Substitutions in a nanobody against a DUF1579 family protein

Target, a DUF1579 family protein from the FCB group: MESDLNAAQPPRPGPEHAALAPFIGRWRTSGQVLASGSAPALEIAGVDEYEWLPGGFFLLHRVDVRIGGEPARALEIIGWDAGRGTYFMRSFDDQGNAGEMQARVHADGTWRFAGDTERFTGVFSDGGDTLTGRWERREGDEWLPWMDVHLTKGDG

Starting nanobody, numbered sequentially along the chain: QVQLVESGGGSAQPGGSLRLSCAVSGSILGILFLGWFRQAPGKQRELVARISNREGITNYADSVKGRFTISRDNGWNTVYLQSNSLKPEDSAVYYCNVLKLKDPLKPLEEYWGQGTQVTVSS

Predicted starting complex, target first:
């Protein structure tokens, strides 16, 4: 009887989940796919939004951008995988593609998302109101930049 | 995973026309842009024309504006380059190109055809 009143509490978000908080908000996105040999740069513009899913364990990330004027929209779920000791991001776009990456946050606050042959490095600045990032792809033993993004929070 | 097959190259007289075709097959989900590049001997490969997959936004090199038209056949995943008012300086190997997202928010992948020769007599 009395032991039922003391039943185990449901799990609560911990420090690893709280580390995702800097992403929260609505961001104005700008950037470019970098010019490469034969191709000019493509401009990136749009909106990125991050919010907590109920419970505070996962981020929902909505991507609504244009690349060279062509729409690119996606939903992503970001969470903590305690078994692996890494974050994960599962992504679903508006053209039927799905993907997954792992991520880590370093002691200096730098975020790294990585798949097999691609990676993203992101740094928060301006008191958390700016996120600057670079995508790279692996070619042999080298990592070559191919896309840069800048996200700024809100409307003043 | 994307196969690109060009056709329609050949010889032309100055002022003539050629229509290049590129059949696109394989893993086509996530294509953002389809286009044509060209490379003359001793020169770098350059963009000729590009069309966005969903909205049909076109871009042309200045050297071909008003003479070349890029278009796409919705039923066959084919991209075309109608090349009018040809000049000797248009002589090059023409390559079909596709820019595709592999996954959301991930790097674009580029795919290239084998090329088709266009020769405009001088």
């Amino acid at each position: 009887m009395e032991s039922d009143l003391n039943a185990a509490q449901p799990p609560r978000p911990g420090p690893e989940h709280a580390a995702l908080a800097p992403f929260i908000g609505r961001w104005r996105t700008s950037g470019q796919v970098l010019a490469s040999g034969s191709a000019p740069a493509l401009e990136i513009a749009g909106v990125d939004e991050y919010e907590w899913l109920p419970g505070g364990f996962f981020l929902l990330h909505r991507v609504d951008v244009r690349i060279g004027g062509e729409p690119a929209r996606a939903l992503e779920i970001i969470g903590w995988d305690a078994g692996r000791g890494t974050y994960f991001m599962r992504s679903f776009d508006d053209q039927g593609n799905a993907g997954e990456m792992q991520a880590r946050v370093h002691a200096d606050g730098t975020w790294r998302f990585a798949g097999d042959t691609e990676r993203f490095t992101g740094v928060f600045s301006d008191g958390g109101d700016t996120l600057t990032g670079r995508w790279e792809r692996r070619e042999g033993d080298e990592w070559l930049p191919w896309m840069d993004v800048h996200l700024t929070k809100g409307d003043g | 995973q994307v196969q690109l097959v060009e056709s329609g190259g050949g010889s032309a007289q100055p002022g003539g026309s050629l229509r290049l075709s590129c059949a696109v097959s394989g893993s086509i989900l996530g294509i953002l842009f389809l286009g044509w590049f060209r490379q003359a001997p001793g020169k770098q490969r350059e963009l000729v024309a590009r069309i966005s997959n969903r909205e049909g936004i076109t871009n042309y090199a200045d050297s071909v504006k008003g003479r070349f038209t890029i278009s796409r056949d919705n039923g066959w995943n084919t991209v075309y380059l109608q090349s009018n008012s040809l000049k000797p300086e248009d002589s090059a190997v023409y390559y079909c190109n596709v820019l595709k997202l592999k996954d959301p928010l991930k790097p674009l992948e580029e795919y290239w055809g084998q090329g088709t020769q266009v020769t405009v007599s001088s």

All structures and effects described here come from computation, with none measured in an experiment.

1. Q: What do p.Ile31Val in CDR1 and p.Leu101Met in CDR3 do to the starting binder?

A: They are predicted to leave binding essentially unchanged, so the starting design remains the running best. Before and after, binder position 31 only grazes target Gln95, and position 101 grazes target Ala72 and Asn97. Such marginal sites probably tolerate conservative substitutions.

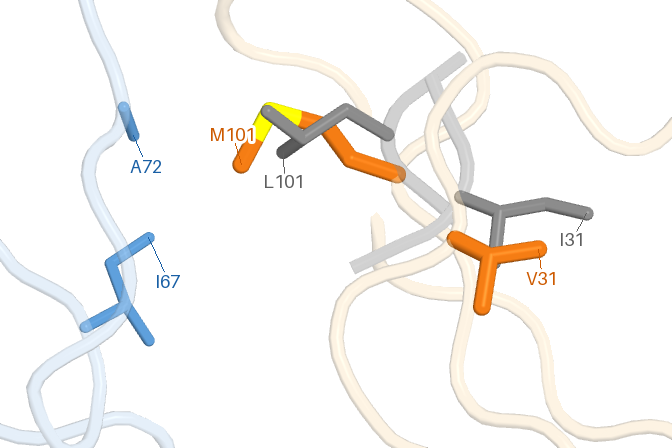
The p.Ile31Val and p.Leu101Met sites with target Ile67 and Ala72, showing old side chains in gray, new ones in orange and target residues in blue. The close-ups each come from a single predicted structure, whose polar contacts are dashed; some don't hold up in repeat predictions, and the text doesn't count them.

2. Q: What happens with p.Glu55Gln in CDR2?

A: Predicted binding stays about the same, and the variant is not kept. The neutral amide loses the salt bridge to target Arg66 but retains the backbone hydrogen bond to Glu70 and packing against Pro71. The charge therefore seems dispensable.

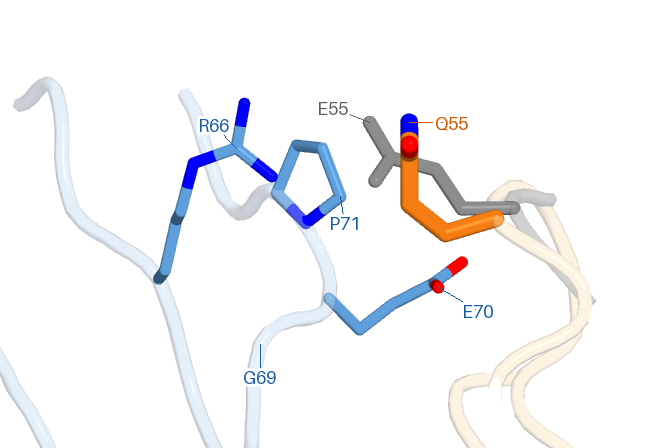
The p.Glu55Gln site with target Arg66, Glu70 and Pro71.

3. Q: How does the binder fare with p.Arg50Lys and p.Leu108Tyr?

A: The pair is predicted to impair binding severely and is dropped. Binder Arg50 made only glancing contacts, whereas Leu108 packed against target Val33 and Trp146. Tyrosine may be too bulky there, but the variant has no reliable modelled placement, and neither substitution is isolated.

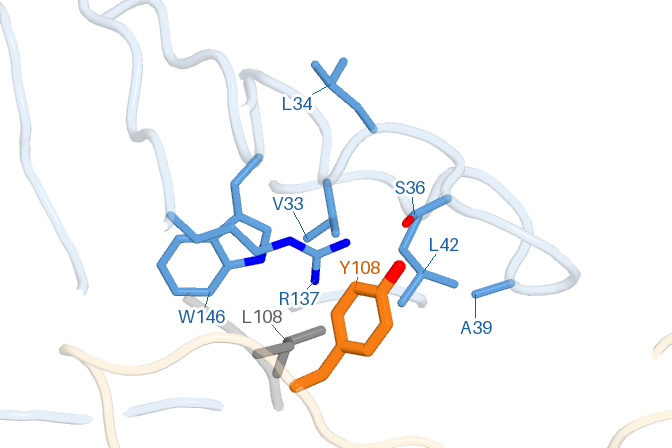
The p.Leu108Tyr site with target Val33, Arg137 and Trp146.

4. Q: What follows from p.Phe33Arg with p.Asp103Pro?

A: A large predicted impairment of binding rules this variant out. Binder Phe33 lay against target Leu42, Ile67, Gly68 and Glu70, while binder Asp103 sat near the like-charged target Glu118. Arginine may suit that largely nonpolar patch poorly, or proline may distort CDR3; the modelled complex is too uncertain to tell.

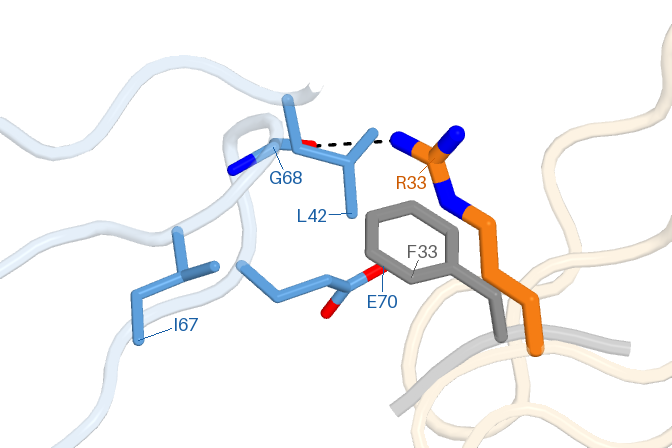
The p.Phe33Arg site with target Leu42, Ile67 and Glu70.

5. Q: What is the effect of p.Phe33Ile with p.Pro104Lys?

A: Together they are predicted to impair binding greatly and are discarded. The binder loses an aromatic ring and a compact proline that nestled against target Ala74, Ser91, Phe92 and Asp93. A long, charged lysine may not fit there, though no dependable structure emerges to confirm it.

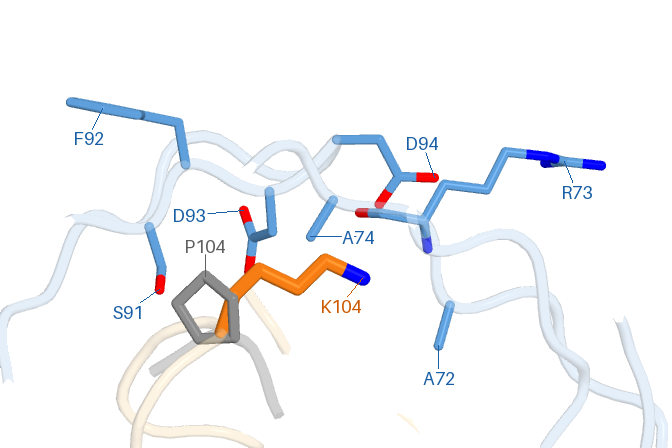
The p.Pro104Lys site, with the variant overlaid on the earlier design's pose, beside target Ala74, Ser91 and Asp93.

6. Q: What do p.Leu105Tyr and p.Glu109Arg do in CDR3?

A: Binding is predicted to hold steady, so the running best stands. Binder Tyr105 keeps leucine's contact with target Val63, reaches Val65 and hydrogen-bonds to Asp48, while binder Arg109 merely brushes target Thr117. Losses elsewhere, including the salt bridge from binder Lys106 to target Glu118, may offset these gains.

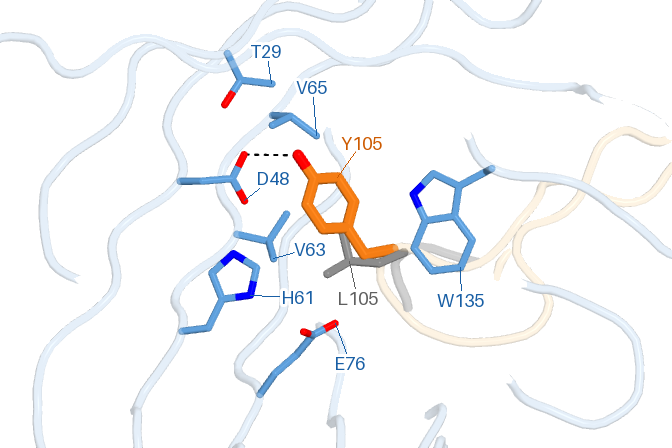
The p.Leu105Tyr site with target Asp48, Val63 and Val65.

7. Q: What happens with p.Lys106Tyr in CDR3?

A: It is predicted to improve binding and becomes the running best. Lysine formed a salt bridge with target Glu118 and a hydrogen bond to the Glu100 backbone. Tyrosine instead hydrogen-bonds to target Glu76 and packs against Met89, Met101 and Trp135. A ring with a polar tip seems well matched to this mix of hydrophobic and acidic neighbours.

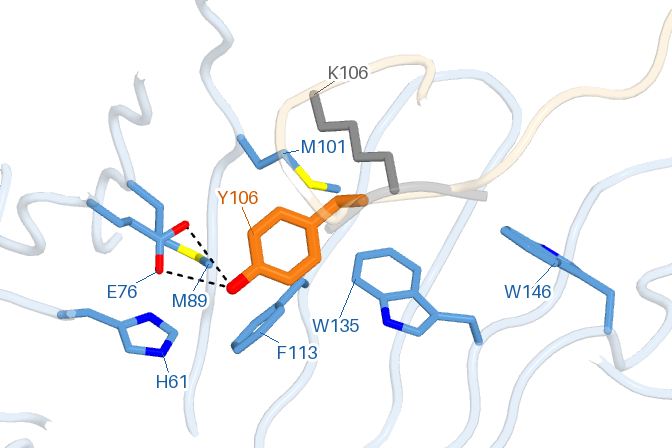
The p.Lys106Tyr site with target Glu76, Met89, Met101 and Trp135.

8. Q: How does the running best respond to p.Asn53Lys and p.Leu108Arg?

A: They are predicted to impair binding and are not retained. Binder position 53 keeps its backbone hydrogen bond to target Glu70. Binder Arg108 still meets target Val33 and Trp146 and adds a hydrogen bond to the Leu34 backbone, but it lies near target Arg137, so charge repulsion may contribute.

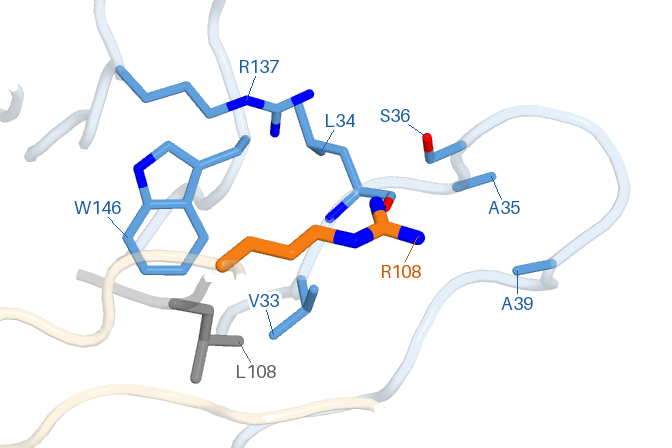
The p.Leu108Arg site with target Val33, Leu34, Arg137 and Trp146.

9. Q: What does p.Phe33Tyr do in CDR1?

A: The added hydroxyl is predicted to impair binding, so phenylalanine stays. Tyrosine retains contact with target Leu42 and hydrogen-bonds to the Gly68 backbone, but no longer packs against Ile67, Gly68 or Glu70. Accommodating the hydroxyl probably displaces the ring.

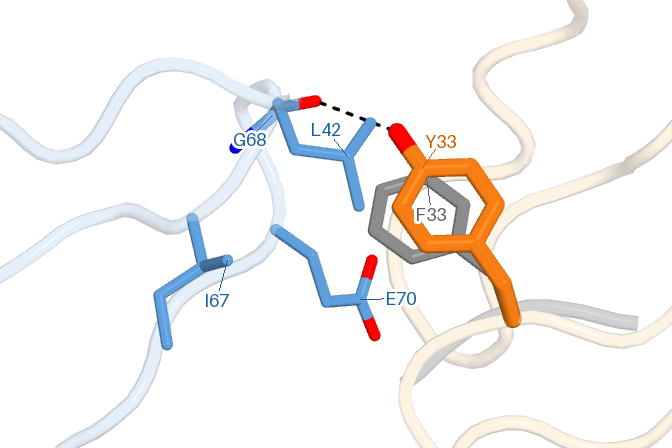
The p.Phe33Tyr site with target Leu42, Ile67, Gly68 and Glu70.

10. Q: What comes of p.Arg50Asn with p.Leu108Pro?

A: Predicted binding is sharply impaired, and both are set aside. Binder position 50 loses its faint contacts with target Ala39 and Leu42. Binder Pro108 still touches target Val33 but trades packing against Trp146 for a backbone hydrogen bond. Reduced hydrophobic contact may matter, although either substitution could be responsible.

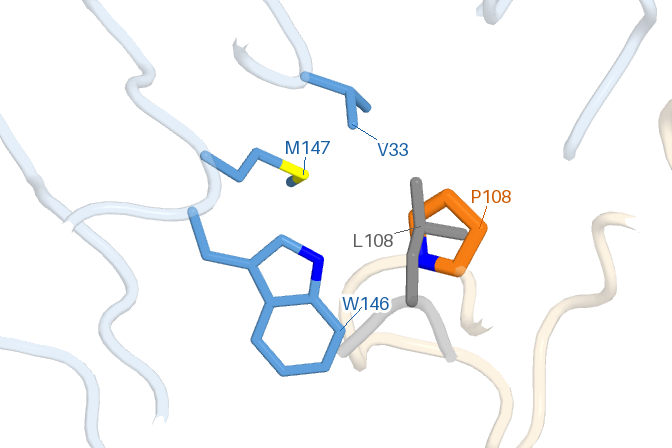
The p.Leu108Pro site with target Val33, Trp146 and Met147.

11. Q: How do p.Leu105Pro and p.Glu109Ala fare together?

A: This variant is predicted to improve binding and takes over as the running best. Binder Pro105 keeps contact with target Val63 but not Ala74, and binder Ala109 skims target Trp146. Binder Tyr106 now hydrogen-bonds to target Asp48 and packs against Val63 and Val65. Proline may reshape the loop to seat that tyrosine, though removing the glutamate could also help.

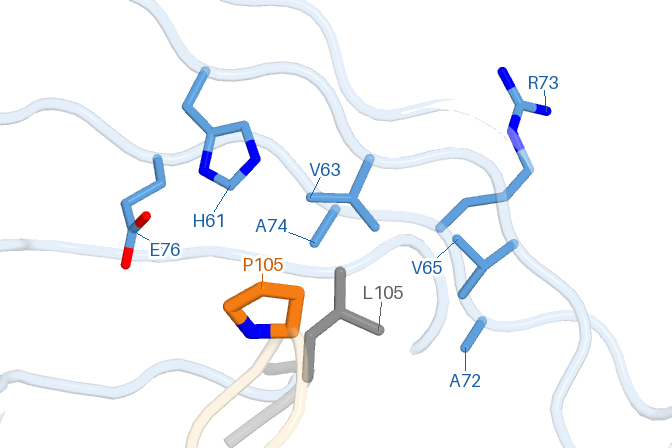
The p.Leu105Pro site with target Val63, Val65 and Ala74.

12. Q: What is the effect of p.Arg54His with p.Leu101Asn?

A: The pair is predicted to impair binding strongly and is rejected. Binder His54 hydrogen-bonds to target Glu70 but lacks arginine's salt bridge to Asp94 and packing against Gln95. Binder position 101 stays peripheral. The lost charge pair is a plausible cause, but asparagine may also unsettle CDR3.

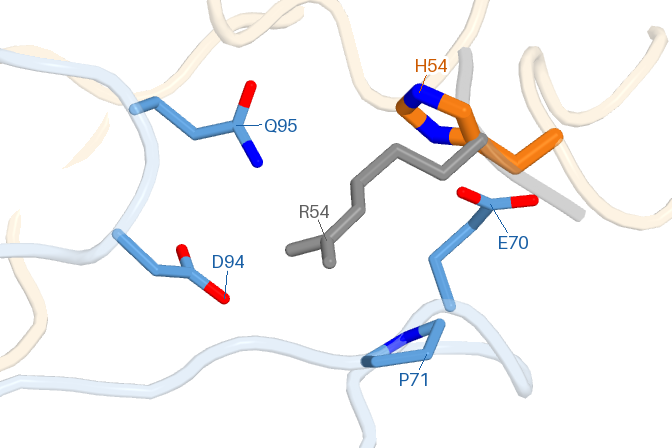
The p.Arg54His site with target Glu70, Asp94 and Gln95.

13. Q: What happens with p.Ser52Lys and p.Lys102Thr?

A: Binding is predicted to be heavily impaired, leaving the running best in place. Binder Ser52 hydrogen-bonded to target Glu70, while binder Lys102 made a hydrogen bond to target Thr117 and a salt bridge to Glu118. Crowding at the first site or lost charge at the second could be responsible, but the variant cannot be positioned with confidence.

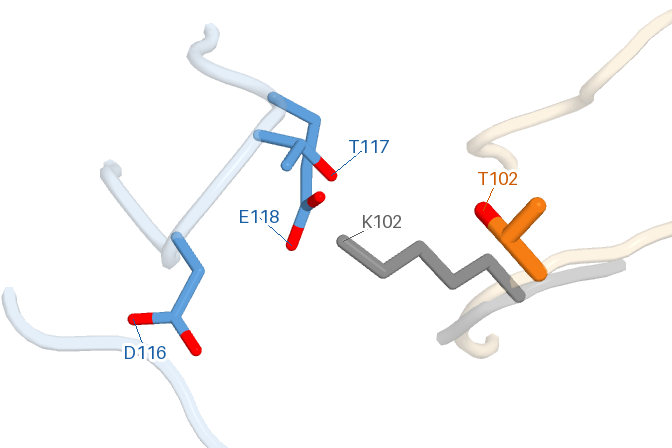
The p.Lys102Thr site with target Asp116, Thr117 and Glu118.

14. Q: What do p.Ile31Asn and p.Tyr106Arg do?

A: They are predicted to impair binding severely and are dropped. Binder position 31 remains marginal, while Arg106 loses tyrosine's hydrogen bond to target Asp48 and its close packing against Val63, Val65 and Trp135. The nanobody also shifts on the target, suggesting that the ring served as an anchor.

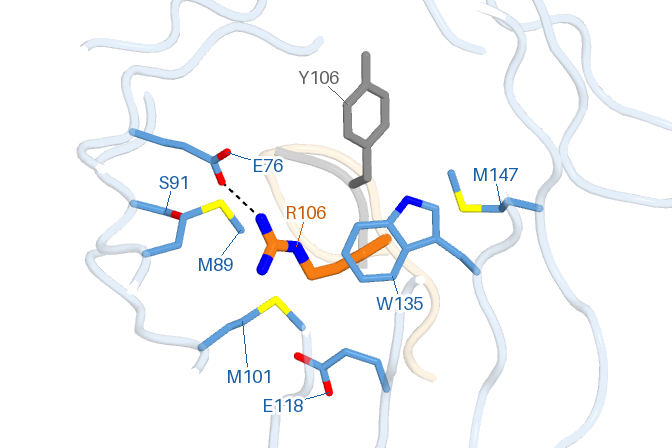
The p.Tyr106Arg site with target Ser91, Met101, Glu118 and Trp135.

15. Q: How does the binder fare with p.Ile57Leu and p.Leu108Phe?

A: A large impairment of binding is predicted, so neither is kept. Binder position 57 still meets target Gly69, and position 108 still meets target Val33, Trp146 and Met147. These contacts do not explain the result, although packing lost at binder Asp103 and Pro104 hints at a disturbed CDR3.

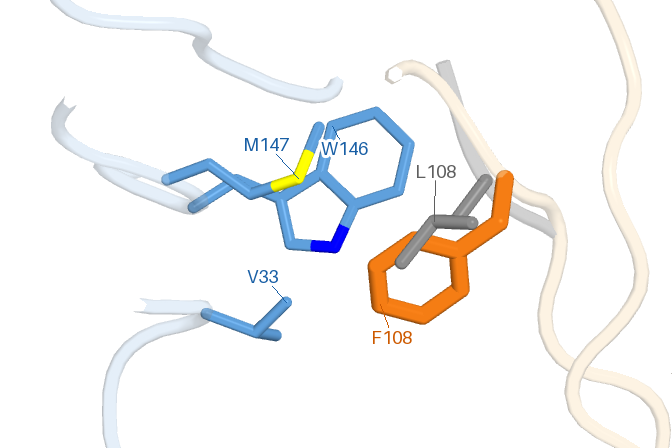
The p.Leu108Phe site with target Val33, Trp146 and Met147.

16. Q: What follows from p.Leu29Gly with p.Pro104Gly?

A: The two are predicted to improve binding and join the running best. Binder position 29 gives up packing against target Gly96, and position 104 loses nearly all its contacts around target Ser91. However, binder Asp103 gains a backbone-to-backbone hydrogen bond with target Glu100, and binder Leu99 and Pro105 reach target Trp146 and Glu76, respectively. Flexibility may let the loops settle better, though neither glycine can be credited alone.

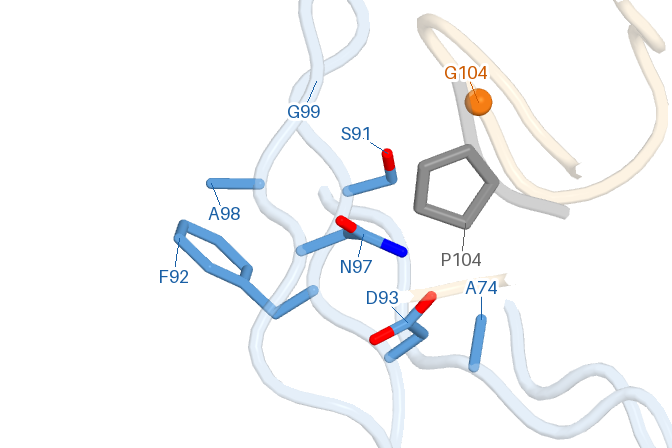
The p.Pro104Gly site with target Ser91, Phe92, Asp93 and Asn97.

17. Q: What does p.Phe33Ile do on its own?

A: Predicted binding is about unchanged, and the running best stands. Isoleucine only grazes target Leu42, Ile67 and Glu70, but new hydrogen bonds from binder Ile31 and Lys100 to target Gln95 and Asn97 may compensate. This points to p.Pro104Lys as the likelier problem in variant 5, although the surrounding sequence now differs.

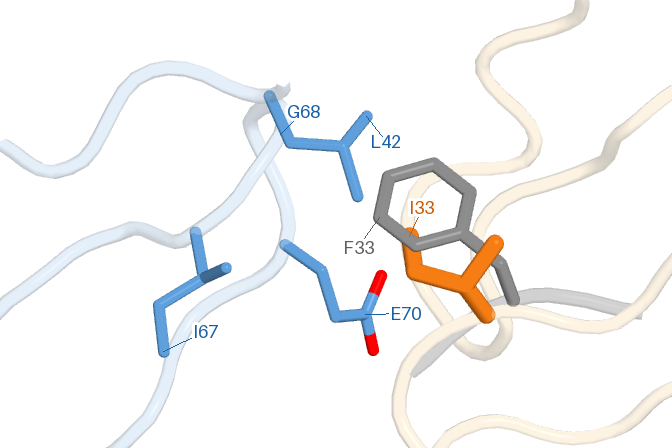
The p.Phe33Ile site with target Leu42, Ile67 and Glu70.

The overall best is variant 16, which carries p.Leu29Gly, p.Pro104Gly, p.Leu105Pro, p.Lys106Tyr and p.Glu109Ala. It is predicted to bind far better than the starting design, with a confidently modelled interface.

Final sequence: QVQLVESGGGSAQPGGSLRLSCAVSGSIGGILFLGWFRQAPGKQRELVARISNREGITNYADSVKGRFTISRDNGWNTVYLQSNSLKPEDSAVYYCNVLKLKDGPYPLAEYWGQGTQVTVSS

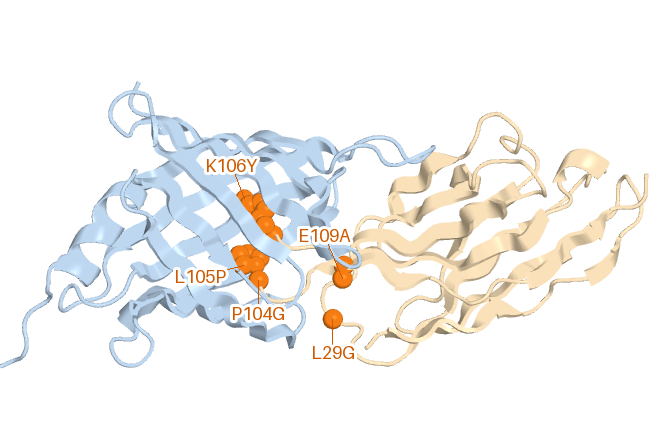
The whole final complex, with the target pale blue, the binder pale orange and side chains that differ from the start as orange spheres.

Against this target, the predictions favor a CDR3 with tyrosine at binder position 106, its ring against target Val63, Val65, Trp135 and Met147 and a hydrogen bond to Asp48. Compact Gly104 and Pro105 suit the binder loop leading into it, though each arrived with another substitution. Binder Pro107 and Leu108 extend the hydrophobic contact to target Met101, Val33 and Trp146. Leucine looks safest at 108, since aromatic, charged and proline replacements all fared worse, always in paired substitutions.

In CDR2, the predictions favor keeping the binder's small, polar Ser52 beside target Glu70 and its positive Arg54 beside target Asp94, whereas the charge at binder position 55 appears optional. In CDR1, position 33 suits a nonpolar phenylalanine or isoleucine facing target Leu42 and Ile67. The predictions argue against tyrosine at 33 and, less directly, against long positive side chains at binder positions 33, 52, 104, 106 and 108, or the removal of binder Lys102.